Designing an antibody Fv against an LSM domain-containing protein

The binder covers a stretch of strands and a neighbouring loop on an LSM domain-containing protein from Bacillales. The strands display aliphatic side chains with lysines alongside, and the loop is largely nonpolar.

Target sequence: MGKKGPICKFLKDYIDNEVTVTLYTGQVVSGKLVKIKDGLVVLLEAEIISPFVAESLTIVKCEDIAIVTIQTSDFNDDDDDDDDD

Starting Fv: VH: EVQLQESGPSLVKPSQTLSLTCSVTGDSVTSRSWSWIRKFPGNKLEYMGYISALGNAGYHPSLKSRISITRDTSKNQHYLQLSSVTTEDTATYYCANRMGEYWGEGTLVTVSA VL: DIVLTQSPATLSVTPGDSVSLSCRASQSIIMLLHWYQQKSHESPRLLIKYADTLESGIPSRFSGSGSGTDFTLSINSVETEDFGMYFCQQLFTQIHTFGGGTKLEIK

Numbering is sequential along each chain. Binder residues carry the prefix VH or VL, and residues without one are the target's. All structures and outcomes here are computed rather than measured, so real binding may differ. Each design is made from the best one so far, the incumbent, and compared with it.

Design 1. VL L32, in CDR-L1, rests against V42 and I59. Does VL L32I improve predicted binding? Result: No, it is a regression, and the starting Fv remains the incumbent. Isoleucine reaches the same two residues, so the contacts do not explain the loss. Its branch near the backbone may simply fit less comfortably.

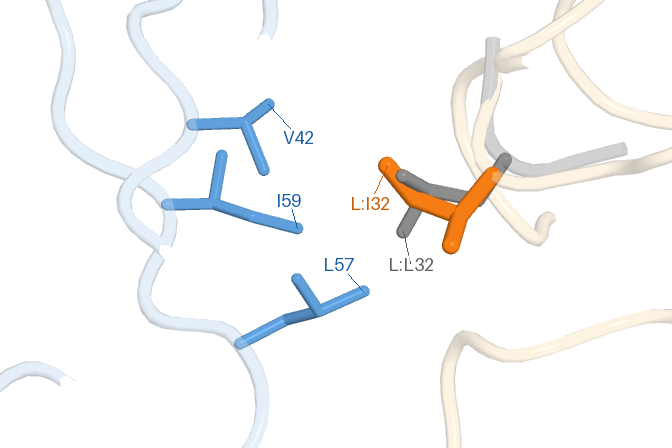
VL L32I beside V42, L57 and I59, with the old side chain gray, the new one orange and target residues blue. Dashes in these pictures mark polar contacts in a single prediction; some don't hold up in repeat predictions, and the text doesn't count them.

Design 2. VH L54, in CDR-H2, lies against F52 and A54, while VL L91, in CDR-L3, meets L57. Is VH L54F/VL L91F predicted to lose affinity? Result: Yes, predicted affinity is lost, and the pair is dropped. VH F54 now meets V53 and A54, and VL F91 keeps L57. The binder moves, however, parting VH R98 from S56, VH M99 from L57 and VL L32 from V42. One or both rings may be too bulky for the original fit.

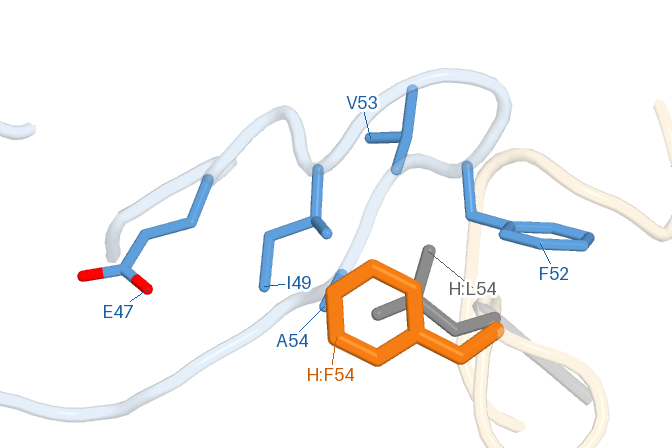
VH L54F near E47, I49, F52, V53 and A54, with the old binder superimposed on the new pose.

Design 3. In CDR-H1, VH R32 grazes E45, and VH S33 grazes E45 and S56. VL T53, in CDR-L2, hydrogen-bonds to K35. What happens to predicted affinity with VH R32Q/VH S33L/VL T53V? Result: It falls steeply, and the incumbent stays. The model cannot place this binder reliably. Valine lacks the hydroxyl that threonine offers K35, a plausible cost, but either VH change could also be responsible.

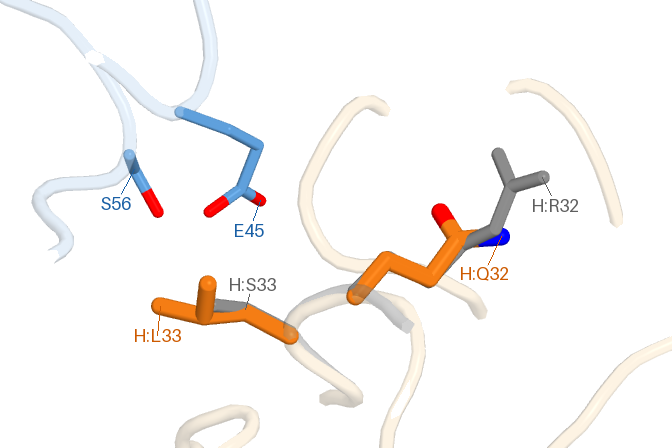
VH R32Q/VH S33L near E45 and S56, with the variant overlaid on the incumbent's pose.

Design 4. In CDR-L2, VL Y50 lies against V34 and K35, and VL D52 forms salt bridges with K35 and K37. With VL Y50H/VL D52Y, is modelled binding tightened or loosened? Result: Greatly loosened, by the look of it, so neither change is kept. No dependable binding arrangement emerges. The pair shrinks an aromatic contact and removes the charge facing two lysines, and either loss could matter.

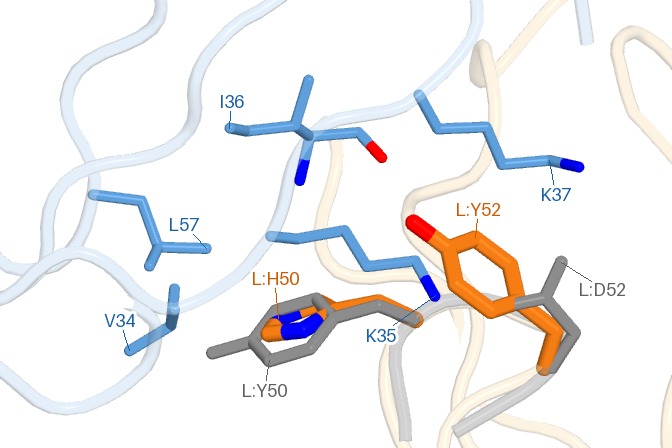
VL Y50H/VL D52Y near V34, K35, I36, K37 and L57, overlaid on the incumbent's pose.

Design 5. VH L54 contacts F52 and A54 in the loop, and VL L32 contacts V42 and I59 on the strands. Is VH L54S/VL L32K tolerated without loss of predicted affinity? Result: No, the predicted loss is large, and the pair is discarded. The binder's placement becomes uncertain. Serine offers little nonpolar surface, and lysine would put a charge against aliphatic side chains, so both contacts may suffer.

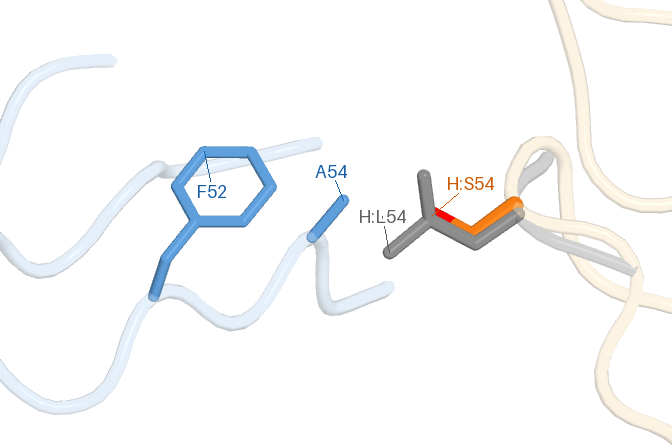
VH L54S near F52 and A54, overlaid on the incumbent's pose.

Design 6. VH A53, in CDR-H2, only brushes E45, while VL I30, in CDR-L1, sits against L40 and I59. Would VH A53P/VL I30Y be expected to bind less well than the incumbent? Result: No, better binding is predicted, and this becomes the incumbent. VL Y30 keeps both partners, and VH P53 makes no persistent contact. The binder settles differently, giving up the packing of VH L54 against A54 and of VH R98 against S56. The ring may cover the nonpolar patch better, or proline may stiffen CDR-H2, but the two effects cannot be separated.

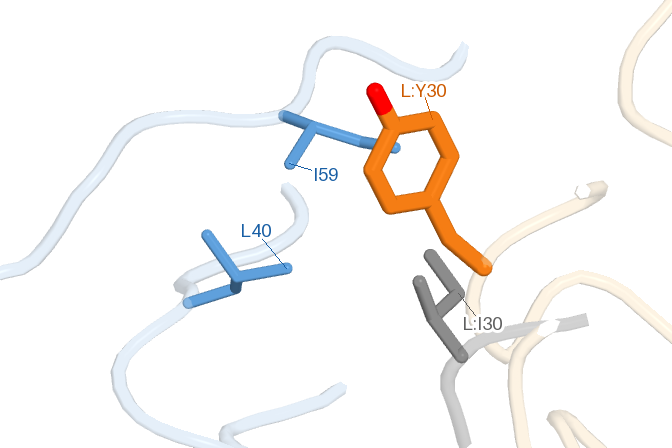
VL I30Y beside L40 and I59.

Design 7. VH Y50, in CDR-H2, has no lasting contact with the target, whereas VL M31, in CDR-L1, nestles among K37, L40 and V42. Does VH Y50L/VL M31Q improve predicted binding? Result: No, it is a severe regression, and design 6 stands. The model finds no convincing placement. Glutamine's amide may suit this greasy spot poorly, though losing the VH ring could also disturb the binder's own structure.

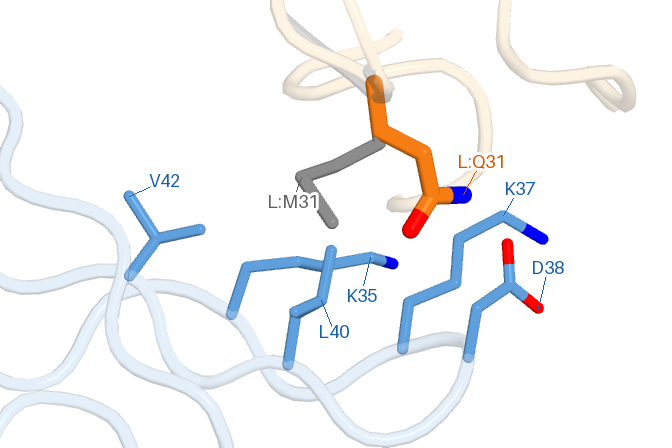
VL M31Q near K35, K37, D38, L40 and V42, overlaid on the incumbent's pose.

Design 8. Still in CDR-H2, VH Y50 makes no regular contact, and VH S52 lightly touches V53 and A54. Is VH Y50F/VH S52E predicted to lose affinity? Result: Yes, predicted affinity is lost, and both changes are set aside. VH F50 also stays clear of the target, and VH E52 merely skims A54. These contacts explain little, although a carboxylate may be unwelcome beside a nonpolar loop.

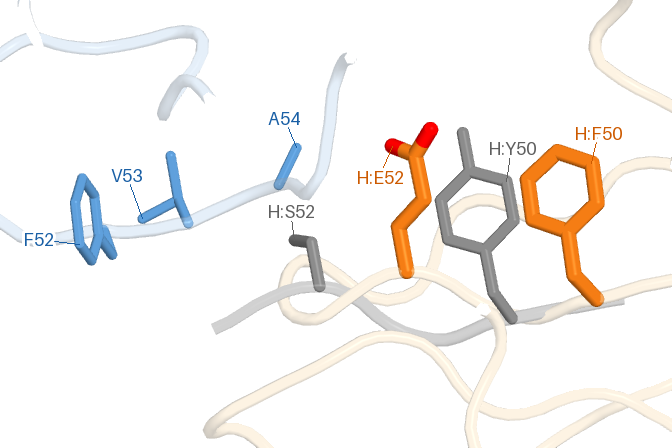
VH Y50F/VH S52E near F52, V53 and A54.

Design 9. In the incumbent, VL L32 touches V42, L57 and I59, and VL Y50 touches V34, K35 and L57. How does predicted affinity respond to VL L32N/VL Y50L? Result: It falls sharply, and the incumbent is unchanged. The complex can no longer be modelled with confidence. A polar amide replaces leucine and a smaller side chain replaces tyrosine, which probably erodes the nonpolar contact with the strands.

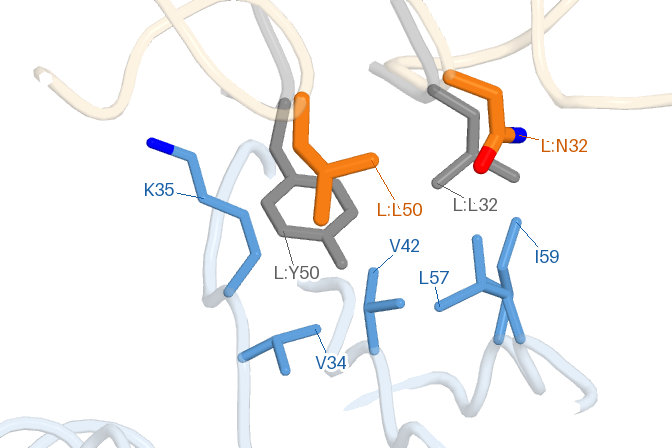
VL L32N/VL Y50L near V34, K35, V42, L57 and I59, overlaid on the incumbent's pose.

Design 10. VL A51, in CDR-L2, has no consistent partner on the target. With VL A51D, is modelled binding tightened or loosened? Result: Tightened, by the look of it, and this is the new incumbent. The aspartate forms a salt bridge with K37. Hydrogen bonds appear from the backbone of VL Y50 to K35 and from that of framework residue VL G66 to K37, while VL S67 loses its bond to D38. This single change earns the credit, probably because a second acid complements the lysine pair.

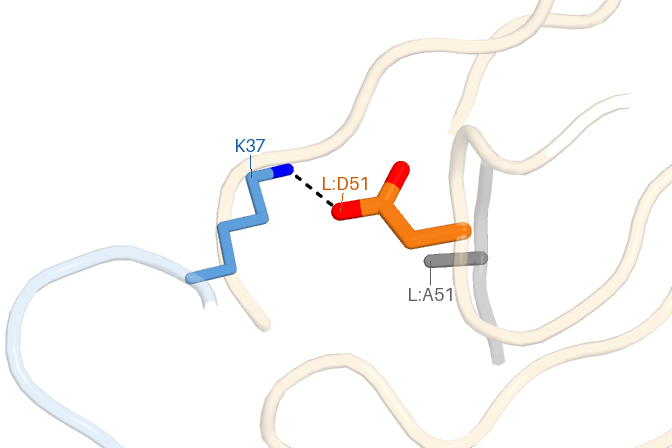
VL A51D beside K37.

Design 11. VH S52 now hydrogen-bonds to E47, and VH R98, in CDR-H3, to the backbone of E55. VL H96, in CDR-L3, has no stable target contact. Is VH S52N/VH R98Y/VL H96K tolerated without loss of predicted affinity? Result: Yes, predicted affinity even improves, and all three changes pass into the new incumbent. VH N52 hydrogen-bonds to the backbone of P51 and V53, VH Y98 lies against A54 and E55, and VL K96 stays out of contact. VH Y50 gains a bond to the F52 backbone and touches V53, and VH L54 meets P51. CDR-H2 meanwhile lets go of E47. A closer hold on the loop seems to outweigh that loss, though no one change can be credited.

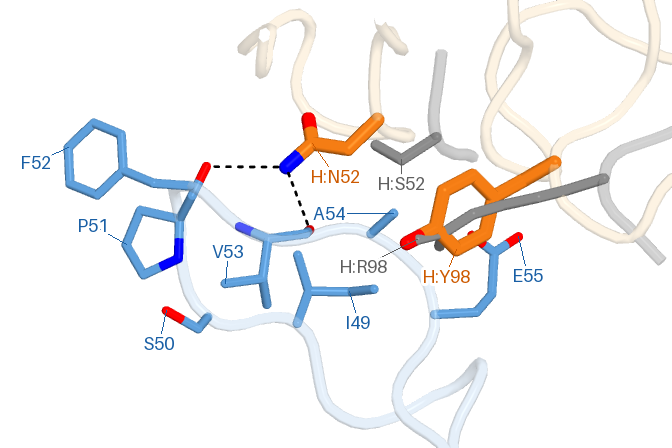
VH S52N/VH R98Y beside I49, S50, P51, F52, V53, A54 and E55.

Design 12. VH Y50 bonds to the F52 backbone and lies against V53 and A54, while VH L54 rests on P51. Would VH Y50N/VH L54D be expected to bind less well than the incumbent? Result: Yes, much weaker binding is predicted, so design 11 stays. VH N50 loses touch with the target, and VH D54 moves to V53. As the binder slides, VH S33 gains packing with E55 and VH N52 with A54, but VH N52 and VH N56 lose their bonds to the loop's backbone. The larger, less polar originals probably help hold that network in register.

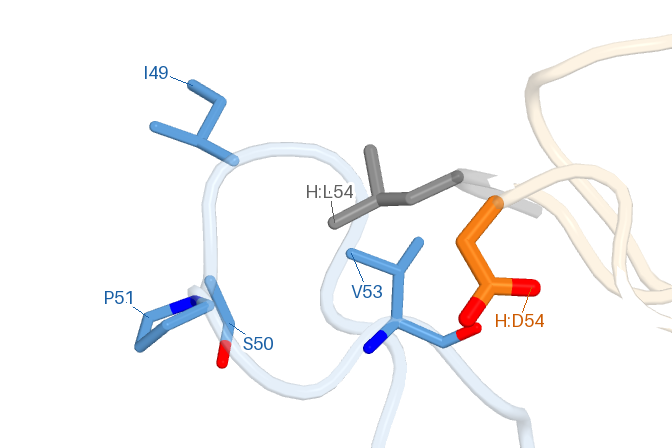
VH L54D near I49, S50, P51 and V53.

Design 13. VH N52 bonds to the backbone of P51 and V53, VH L54 touches P51, and VL L32 touches V42 and I59. Does VH N52Y/VH L54M/VL L32R improve predicted binding? Result: No, it is a major regression, and none of the three is kept. No trustworthy placement is found. Tyrosine is unlikely to reproduce the amide's bonds, and arginine brings charge to a nonpolar patch. The part played by methionine is unknown.

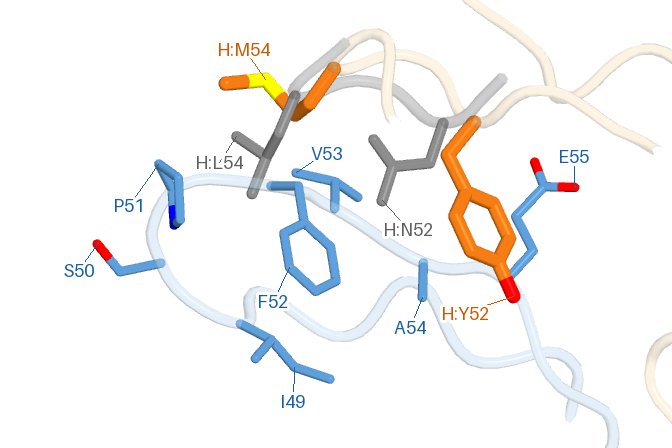
VH N52Y/VH L54M near I49, S50, P51, F52, V53, A54 and E55.

Design 14. VL Y50 covers V34, K35 and L57 and bonds to K35 through its own backbone, while VL D52 pairs with K35 and K37. Is VL Y50L/VL D52E predicted to lose affinity? Result: Yes, a great deal of predicted affinity is lost, and the incumbent holds. The model cannot settle where the binder sits. Glutamate preserves the charge, so its extra length or the missing tyrosine ring is the likelier cause.

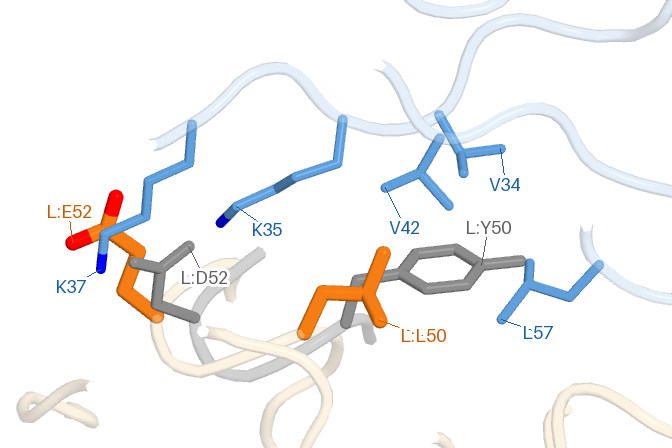
VL Y50L/VL D52E near V34, K35, K37, V42 and L57, overlaid on the incumbent's pose.

Design 15. VH N56, in CDR-H2, bonds to the P51 backbone and touches P51 and F52. VH M99, in CDR-H3, spans L44 and L57. VL Q94, in CDR-L3, touches V53 and bonds to the A54 backbone. What becomes of predicted affinity with VH N56W/VH M99V/VL Q94F? Result: It falls a long way, and the changes are rejected. VH W56 only grazes F52, VH V99 reaches just L44, and VL F94 skims E55 and S56. VL M31 gains contact with K35, but VH S33 loses a bond to E55, and VH Y50 loses F52 and V53. The rings apparently cannot replace the amides' backbone bonds, and valine may be too short.

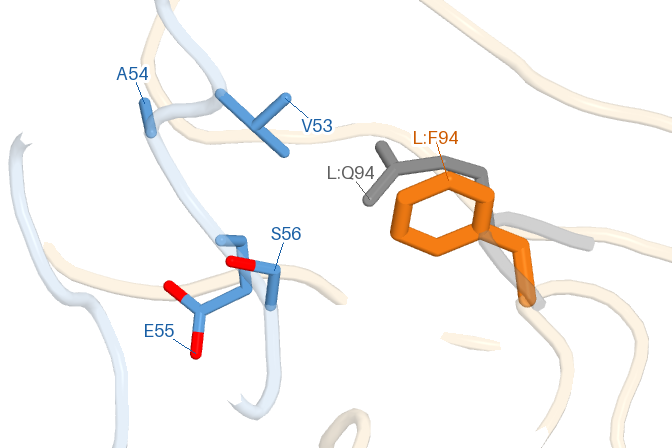
VL Q94F near V53, A54, E55 and S56.

Design 11 is the best overall, with a confidently modelled interface and far better predicted binding than the start. It carries VH S52N/VH A53P/VH R98Y/VL I30Y/VL A51D/VL H96K.

Final Fv: VH: EVQLQESGPSLVKPSQTLSLTCSVTGDSVTSRSWSWIRKFPGNKLEYMGYINPLGNAGYHPSLKSRISITRDTSKNQHYLQLSSVTTEDTATYYCANYMGEYWGEGTLVTVSA VL: DIVLTQSPATLSVTPGDSVSLSCRASQSIYMLLHWYQQKSHESPRLLIKYDDTLESGIPSRFSGSGSGTDFTLSINSVETEDFGMYFCQQLFTQIKTFGGGTKLEIK

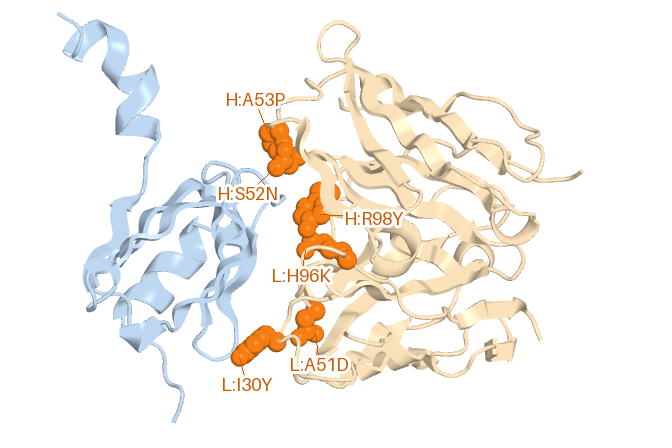
The final complex, with the target pale blue, the binder pale orange and side chains that differ from the start as orange spheres.

What does this target want from a binder? On the strands, the predictions favor nonpolar cover for V34, L40, V42, L44, L57 and I59, supplied by VL Y30, VL M31, VL L32, VL Y50, VL L91 and VH M99. For K35 and K37, they favor the short acids VL D51 and VL D52, with the hydroxyl of VL T53 nearby. Along the loop from P51 to E55, they favor backbone hydrogen bonds from VH Y50 and the amides VH N52, VH N56 and VL Q94, backed by packing from VH L54 and VH Y98.

The predictions argue against polar or charged residues at VL 31 and VL 32, smaller replacements for VL Y50, and rings in place of the loop-binding amides. Most of these warnings rest on combined changes. The single changes give the clearest guidance: the model prefers leucine to isoleucine at VL 32, and aspartate to alanine at VL 51, facing K37.